# Shaping an antibody Fv against a Pezizales glutaredoxin-like protein

The starting design is an antibody Fv whose heavy-chain CDR-H3 loop lies against a helix and neighboring strand of its target, a glutaredoxin-like protein from Pezizales. All structures and outcomes here are computed predictions, unverified by measurement.

Target: MHQTLVLFLRRLPIHITLYSRATCSLCDTARTELSQAWEKRPFEYAEVDVMKDDKWRVYEFDVPVIHVSRTIGEKGIEEGEKTRKLMHKFKAAEVVGVMEKVLSEGGVERKEGGVEDGRSY

Starting design: VH: QVKLVESGGGVVQPGRSLRLSCEASGFTVSKVIIHWVRQAPGKGLEWVAVIWPDGGGTYYADSVKGRFTISRDNSKNTVFMQMDSLRAEDTAVYYCHRLKIFPPLPVNYWGQGTLVTVSS VL: DIQMTQSPSTLSASVGDRVTITCRASQFIGNYLAWYQQKPGKAPKLLIYKASNLESGVPSRFSGSGSETHFTLTISSLQPDDVATYYCQEIDVYPYTFGQGTKVEIK

A model of the two together, with the target as the first chain:
């Protein structure tokens, strides 16, 4: 199934979180690259200020960092769900490539013999 | 400066065709999402269609599906909407609309609209 | 398709009044809702995107709230320049359906 059909789904299948901090020129560049990537493959988006959340302070000297994962409805990201990272500098094309990897990893259909219960879409 | 300009409207009889143009300046139309929205005289807004960049596809409202076709000419930085088998209910001002809802860098531009009148 | 129902259809208020317009989606749309202002003979103007984000250049007396299926646009102190028709639009699933509009007038 060609992934371009995602453009008219009810919910976007990819979530990207940008880990940033105030006064960060590389974070501004990352926002610009993410804006360009959004035109090619839209995604759900959130930002976290790493200086305001002790859990993410580990990224203080690594920002910008993005996490790219599958959107899991209203439950958030399940434990064990694959999350991919890009750090420091990245281009829109790299972001799109990572999104495509995340989508392909979650879509494998099991073959069972006989009648197939699920339909491919 | 960023601008969208619609053209190609006019008065036509039912069953005839028109081709609308949406010419962009200040950005490259082949790399962005463009929508068409229409408004019948004295009525509300109706979303009509969308075209995505780089072969990402098109989508049409049911009211126009099969009769309207969006295309793009990158050498002219222009989106077209071919309107075939026009009906009286297609009478409207047609707007092209650039909308990106990416919160850190949102984008919104409307053209001024072009009037299409379908009547005897 | 998602149906968007606005209320009221017409609203008349005095300058300085707080005005609230509501929009209800027939399905869950998260926060994927936009609000537009339109004056006669003009193209619509975006006020609010993703339910609560104020577009650049829009007066701070405008605000949006809500999520899921129930949304509101509030004008904290109505001004003469706010006389217009207001539309909500879901921007979650094609076709991006508009509400039928709310005409706001000054008494």
């Amino acid at each position: 199934m060609h992934q371009t059909l995602v453009l008219f789904l009810r919910r976007l299948p990819i979530h990207i979180t940008l880990y940033s901090r105030a006064t960060c020129s590389l974070c501004d560049t990352a926002r610009t690259e993410l804006s360009q990537a959004w035109e090619k493959r839209p995604f759900e988006y959130a930002e976290v200020d790493v200086m305001k959340d002790d859990k993410w302070r580990v990224y203080e000297f690594d920002v910008p960092v993005i996490h790219v994962s599958r959107t899991i409805g209203e439950k958030g990201i399940e434990e064990g769900e694959k999350t991919r990272k890009l750090m420091h500098k990245f281009k829109a094309a790299e972001v799109v490539g990572v999104m495509e990897k995340v989508l392909s990893e979650g879509g494998v259909e099991r073959k069972e013999g006989g009648v197939e219960d699920g339909r491919s879409y | 400066q960023v601008k969208l300009v619609e053209s190609g409207g006019g008065v036509v009889q039912p069953g005839r065709s028109l081709r609308l143009s949406c010419e962009a300046s200040g950005f490259t139309v082949s790399k962005v999402i463009i929508h068409w929205v229409r408004q019948a005289p004295g009525k509300g807004l109706e979303w009509v269609a969308v075209i995505w960049p780089d072969g990402g596809g098109t989508y049409y409202a049911d009211s126009v599906k099969g009769r309207f076709t969006i295309s793009r000419d990158n050498s002219k930085n222009t989106v077209f909407m071919q309107m075939d088998s026009l009906r009286a209910e297609d009478t409207a001002v047609y707007y092209c609309h650039r909308l990106k809802i990416f919160p850190p860098l949102p984008v919104n531009y409307w053209g001024q609209g072009t009037l299409v009148t379908v009547s005897s | 398709d998602i149906q968007m129902t606005q209320s009221p259809s017409t609203l008349s208020a005095s300058v300085g009044d707080r005005v609230t317009i509501t929009c209800r989606a027939s399905q869950f749309i998260g926060n994927y809702l936009a609000w537009y202002q339109q004056k006669p003979g003009k193209a619509p103007k975006l006020l609010i995107y993703k339910a609560s984000n104020l577009e650049s250049g829009v007066p701070s007396r405008f605000s949006g709230s809500g999520s899921e299926t129930h949304f509101t646009l509030t004008i904290s102190s109505l001004q003469p320049d706010d006389v217009a028709t207001y539309y909500c639009q879901e921007i979650d699933v094609y076709p991006y359906t508009f509400g039928q509009g709310t005409k706001v007038e000054i008494k």

Numbering is sequential along each chain. Heavy-chain Phe102 rests on a largely hydrophobic patch around target Trp38, while heavy-chain Arg98 and Lys100 form salt bridges with target Glu39. The light chain reaches target Arg10 and Glu44. Each candidate is compared with the template, the best design so far.

## Candidate 1: heavy-chain Trp52Arg and Lys100Asn

Heavy-chain Trp52 lies against target Pro42. Besides its salt bridge, heavy-chain Lys100 hydrogen-bonds to target Ser35 and touches Trp38. With both mutations applied, predicted binding is greatly enhanced, and this becomes the template.

Arg52 hydrogen-bonds to the target backbone at Lys40 and Ser120. Asn100 keeps the bonds to target Ser35 and trades the salt bridge for a hydrogen bond. The wider polar network probably helps, though neither mutation is tested alone.

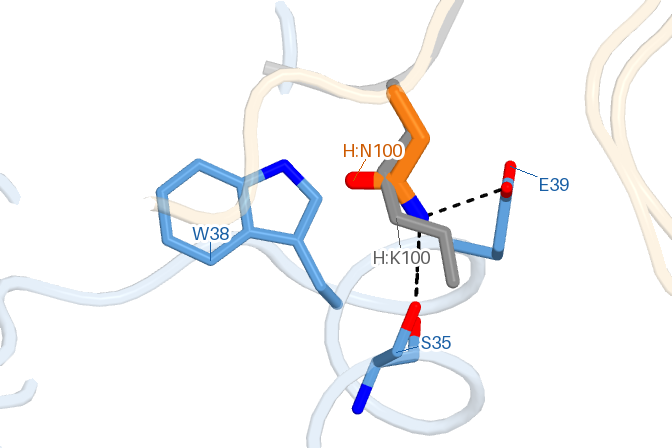
Heavy-chain Lys100Asn, with the old binder laid onto the new pose, shows the old side chain in gray, the new in orange, and target Ser35, Trp38 and Glu39 in blue. The close-ups each come from a single predicted structure, whose polar contacts are dashed; the description keeps to bonds found in a majority of the models.

## Candidate 2: heavy-chain Lys31His and Phe102Ile

Heavy-chain Lys31 grazes target Gln36 and Glu39, while heavy-chain Phe102 covers target Leu34, Ser35, Trp38, Phe43 and Tyr45. Carrying both mutations, the binder forms a far weaker modelled interaction than the template.

No reliable pose emerges. Isoleucine may be too small to replace the broad aromatic ring.

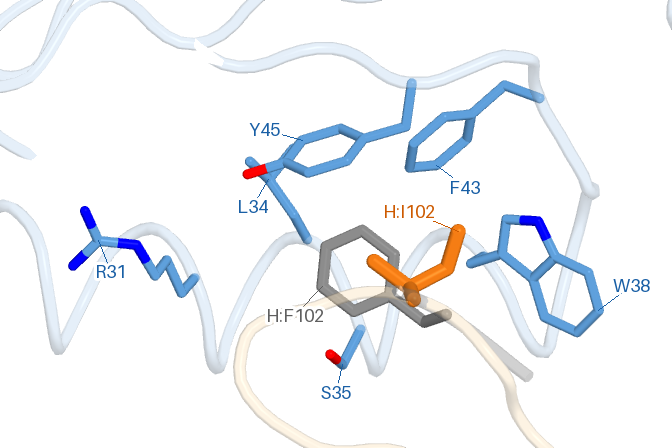
Heavy-chain Phe102Ile is shown with target Leu34, Trp38, Phe43 and Tyr45.

## Candidate 3: heavy-chain Phe102Met and light-chain Tyr32Thr

Heavy-chain Phe102 fills the hydrophobic patch, and light-chain Tyr32 brushes target Leu12 and Glu44. If the binder undergoes these mutations, its complex is expected to form less readily.

Met102 reaches the same residues, but the pose shifts, and heavy-chain Pro103 and Pro104 lose target Trp38 and Tyr45, respectively. A flexible side chain may brace the loop less well than a ring.

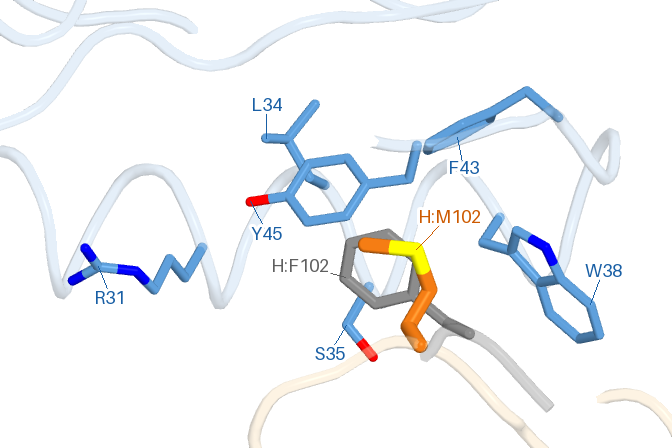
Heavy-chain Phe102Met is shown with target Leu34, Trp38, Phe43 and Tyr45.

## Candidate 4: heavy-chain Val32Thr and light-chain Asp92Phe

Heavy-chain Val32 touches target Glu39. Light-chain Asp92 forms a salt bridge with target Arg10 and hydrogen-bonds to Ser120. The prediction places this pair far below the template.

The pose shifts, Thr32 only skims target Glu39, and Phe92 leans on target Arg10 without the polar bonds. Removing arginine's charge partner probably contributes.

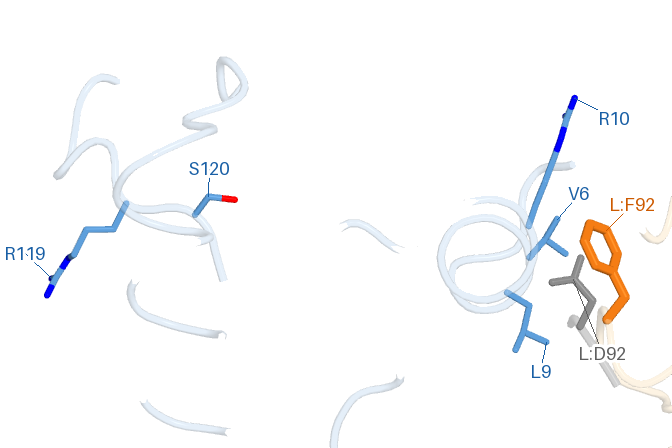
Light-chain Asp92Phe is shown with target Arg10, Arg119 and Ser120.

## Candidate 5: heavy-chain Ile101Leu and Asn108Asp

Heavy-chain Ile101 rests on target Trp38, whereas heavy-chain Asn108 has no lasting target contact. By the model's reckoning, the variant is a stronger binder, and it becomes the template.

Leu101 eases away from target Trp38, Asp108 remains out of contact, and heavy-chain Phe102 gains target Arg31. Moving the side-chain branch at position 101 away from the backbone may let the loop settle.

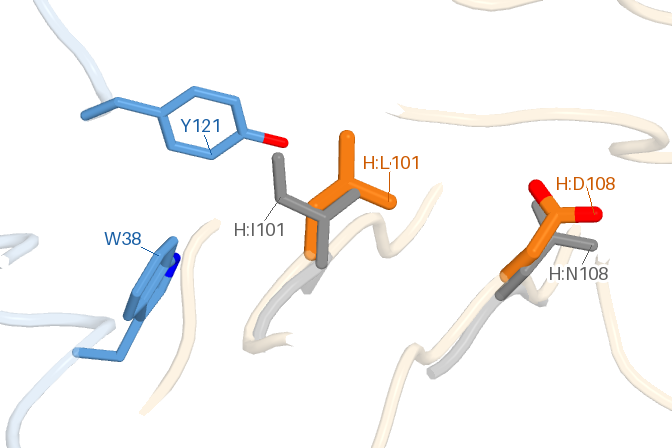
Heavy-chain Ile101Leu and Asn108Asp are shown with target Trp38 and Tyr121.

## Candidate 6: heavy-chain Asn100Lys and Leu105His

Heavy-chain Asn100 hydrogen-bonds to target Ser35 and Glu39, and heavy-chain Leu105 lies along target Arg31. The substitutions sharply reduce predicted affinity.

The binder cannot be placed confidently. Lysine is accommodated in the starting design, so the polar histidine, or the combination, may be responsible.

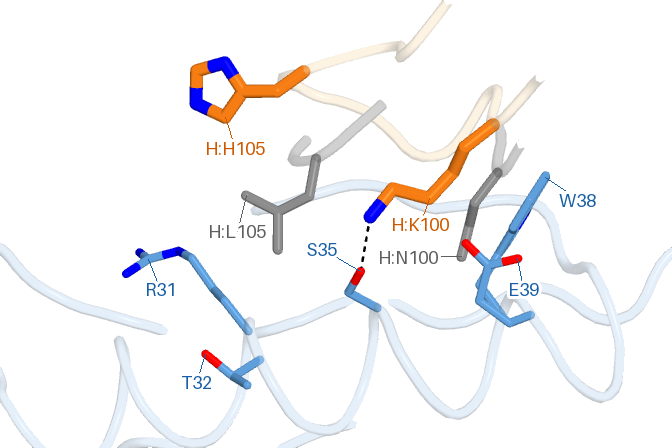
Heavy-chain Asn100Lys and Leu105His are shown with target Arg31, Ser35 and Glu39.

## Candidate 7: heavy-chain Pro53Gly and Leu105Val

Heavy-chain Pro53 contacts target Glu39 and Lys40, and heavy-chain Leu105 meets target Arg31. With these mutations applied, predicted binding is greatly reduced.

The pose is again uncertain. Glycine may loosen CDR-H2, and valine may fall short of the arginine.

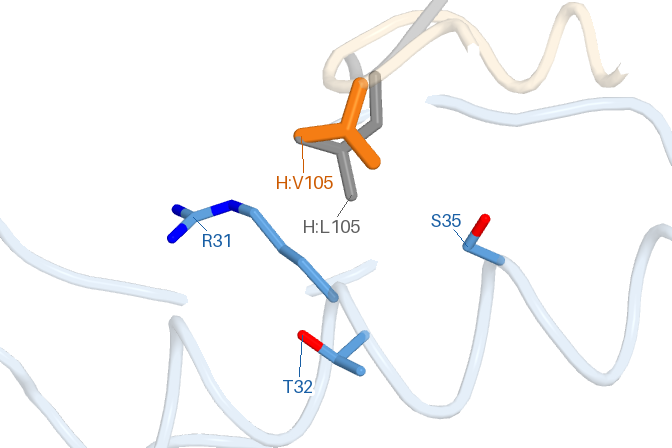
Heavy-chain Leu105Val is shown with target Arg31, Thr32 and Ser35.

## Candidate 8: heavy-chain Asn100Val and light-chain Tyr96Phe

Heavy-chain Asn100 hydrogen-bonds to target Ser35 and Glu39, as light-chain Tyr96 does to target Ser120. Carrying both mutations, the binder forms a much weaker computed interaction than the template.

Val100 touches target Trp38 and Glu39, and Phe96 touches target Ser120, but neither side chain can hydrogen-bond. Depriving polar groups on the helix of a partner is one likely cost.

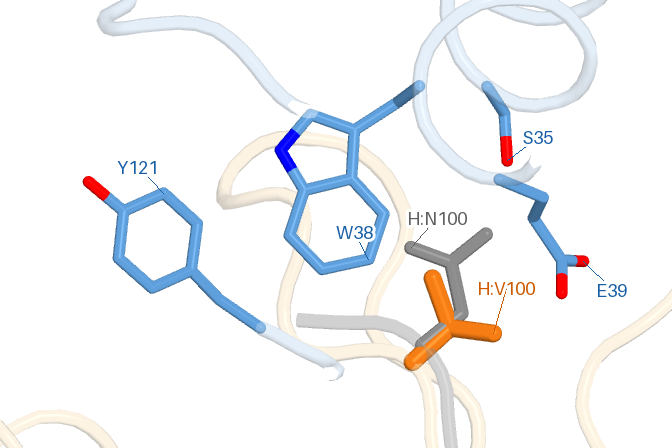
Heavy-chain Asn100Val is shown with target Ser35, Trp38 and Glu39.

## Candidate 9: heavy-chain Leu101Ile and light-chain Gly30Leu

Heavy-chain Leu101 grazes target Trp38, and light-chain Gly30 makes no consistent contact. After these mutations, the complex is expected to form less readily.

Ile101 returns to target Trp38, heavy-chain Phe102 loses target Arg31, and light-chain Leu30 finds no partner. This mirrors candidate 5 and suggests that leucine suits position 101, although both comparisons include a second mutation.

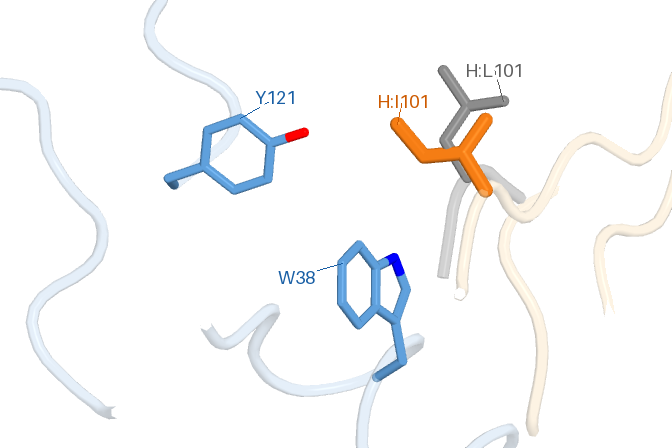
Heavy-chain Leu101Ile is shown with target Trp38 and Tyr121.

## Candidate 10: light-chain Val93Ile and Tyr96Leu

Light-chain Val93 skims target Gly118 and Arg119, while light-chain Tyr96 touches and hydrogen-bonds to target Ser120. The prediction places this pair above the template, which it replaces.

The larger Ile93 packs against target Arg119, and Leu96 still touches target Ser120 without the hydrogen bond. Heavy-chain Arg52 gives up target Lys40 and gains Val115, and both it and light-chain Asp92 bond to the target Ser120 backbone. A closer fit to the target's C-terminal tail plausibly outweighs the lost bonds.

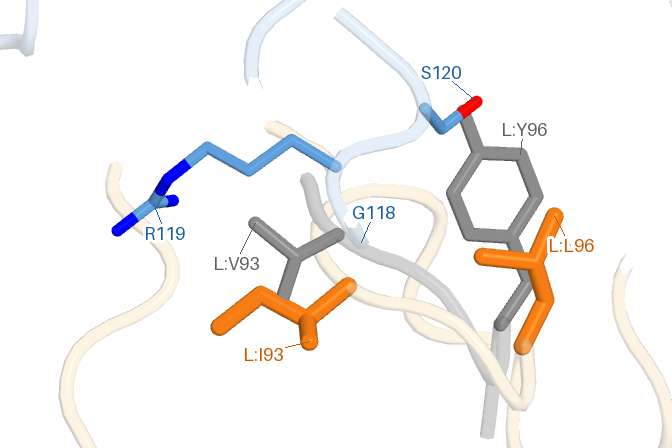
Light-chain Val93Ile and Tyr96Leu are shown with target Gly118, Arg119 and Ser120.

## Candidate 11: heavy-chain Lys31Leu and Arg98Tyr

Heavy-chain Lys31 now rests on target Gln36, and heavy-chain Arg98 pairs with target Glu39. By the model's reckoning, this variant is a far weaker binder.

Both new residues make only glancing contact, and heavy-chain Arg52 and Leu101 lose their hold on the tail. Leaving target Glu39 without its salt bridge is a likely cause.

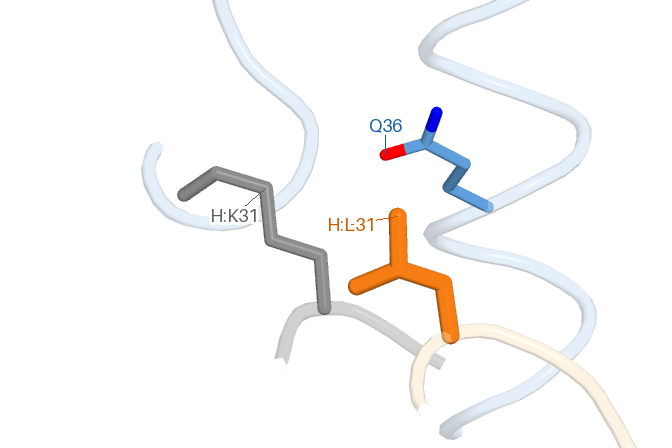
Heavy-chain Lys31Leu is shown with target Gln36.

## Candidate 12: heavy-chain Leu101Ser and light-chain Asp92Asn

Heavy-chain Leu101 now lies against target Tyr121, and light-chain Asp92 forms salt bridges with target Arg10 and Arg119. The substitutions reduce predicted affinity.

The small Ser101 scarcely reaches the target. Neutral Asn92 keeps the backbone bond to target Ser120 but neither salt bridge. Lost packing and lost charge may both matter.

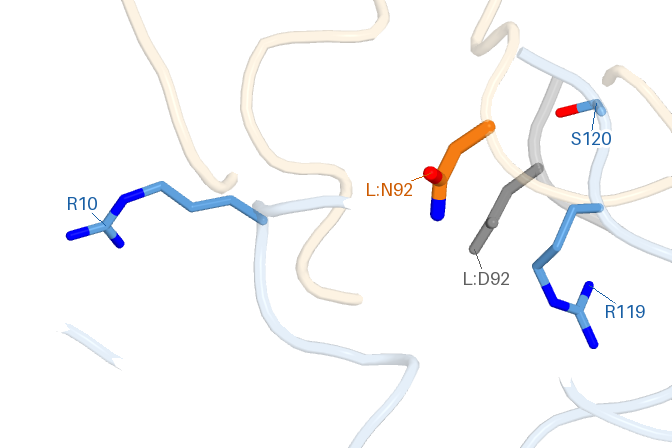
Light-chain Asp92Asn is shown with target Arg10, Arg119 and Ser120.

## Candidate 13: light-chain Asp92Glu and Leu96Ile

Light-chain Asp92 bridges target Arg10 and Arg119 and, like light-chain Leu96, contacts target Ser120. With both mutations applied, predicted binding is reduced.

Glu92 retains only the bridge to target Arg119, and Ile96 loses steady contact. Length and branching seem to matter even when charge and hydrophobicity are preserved.

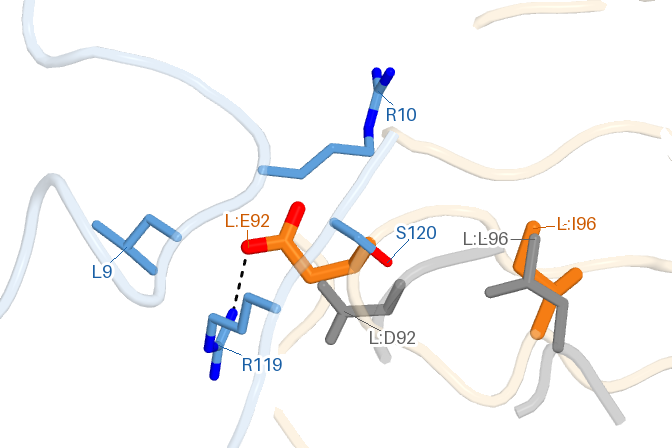
Light-chain Asp92Glu and Leu96Ile are shown with target Arg10, Arg119 and Ser120.

## Candidate 14: heavy-chain Val32Ala and Phe102Ala

Heavy-chain Val32 touches target Glu39, and heavy-chain Phe102 spans the hydrophobic patch. Carrying both alanines, the binder forms a far weaker modelled interaction than the template.

Ala32 hardly reaches target Glu39, and Ala102 keeps only target Ser35 and Trp38. New contacts from heavy-chain Leu105 apparently cannot compensate for the uncovered patch.

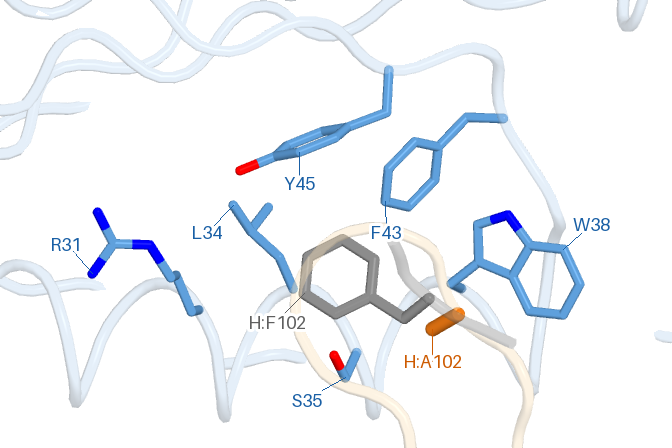
Heavy-chain Phe102Ala is shown with target Ser35, Trp38, Phe43 and Tyr45.

## Candidate 15: heavy-chain Asn100Tyr and Leu101Tyr

Heavy-chain Asn100 bonds to target Ser35 and Glu39, and heavy-chain Leu101 touches target Tyr121. If the binder takes both tyrosines, its complex is expected to form much less readily.

Tyr100 lies against the helix without those hydrogen bonds. Tyr101 bonds to target Ser120, but heavy-chain Phe102 exchanges target Arg31 for Tyr121. Adjacent bulky rings may crowd the loop.

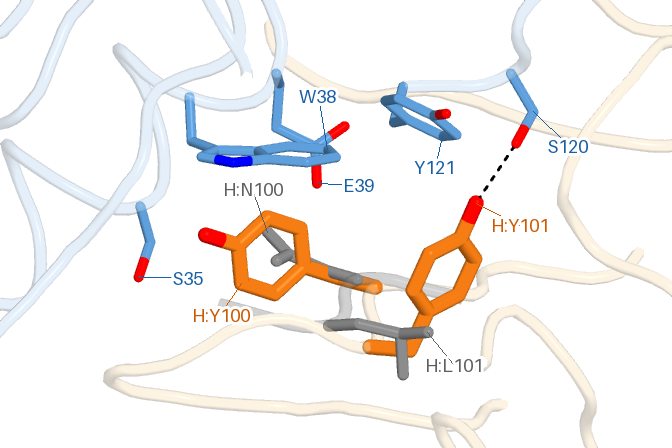
Heavy-chain Asn100Tyr and Leu101Tyr are shown with target Ser35, Glu39, Ser120 and Tyr121.

## What the target wants

Candidate 10 is the best design, predicted to bind far better than the start. It carries heavy-chain Trp52Arg, Lys100Asn, Ile101Leu and Asn108Asp, with light-chain Val93Ile and Tyr96Leu.

Final design: VH: QVKLVESGGGVVQPGRSLRLSCEASGFTVSKVIIHWVRQAPGKGLEWVAVIRPDGGGTYYADSVKGRFTISRDNSKNTVFMQMDSLRAEDTAVYYCHRLNLFPPLPVDYWGQGTLVTVSS VL: DIQMTQSPSTLSASVGDRVTITCRASQFIGNYLAWYQQKPGKAPKLLIYKASNLESGVPSRFSGSGSETHFTLTISSLQPDDVATYYCQEIDIYPLTFGQGTKVEIK

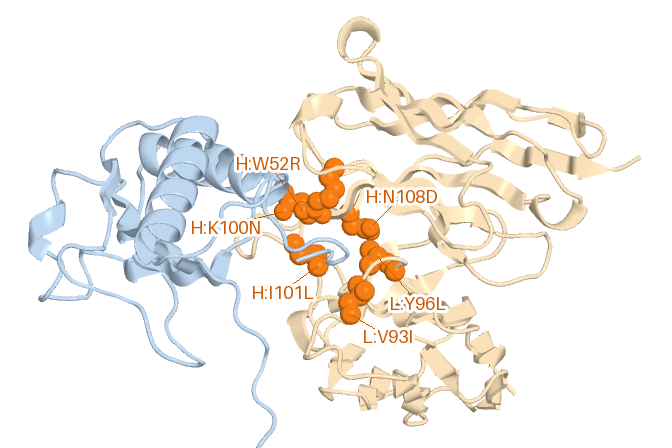
The final complex shows the target in pale blue and the binder in pale orange, with side chains that differ from the start as orange spheres.

Because the mutations come in pairs, individual preferences are inferences. At the target's helix and strand, the predictions favor an aromatic anchor, heavy-chain Phe102, with leucines at heavy-chain positions 101 and 105. Around target Glu39, they favor a positive charge from heavy-chain Arg98, compact hydrogen bonding from Asn100, and close packing from Val32 and Pro53.

At the target's tail, they favor a long hydrogen-bond donor, heavy-chain Arg52, and the aliphatic light-chain Ile93 and Leu96. A short acid, light-chain Asp92, suits the space between target Arg10 and Arg119.

The predictions argue against shrinking the aromatic anchor, removing the salt bridges of heavy-chain Arg98 or light-chain Asp92, and placing a nonpolar or bulky side chain at heavy-chain position 100.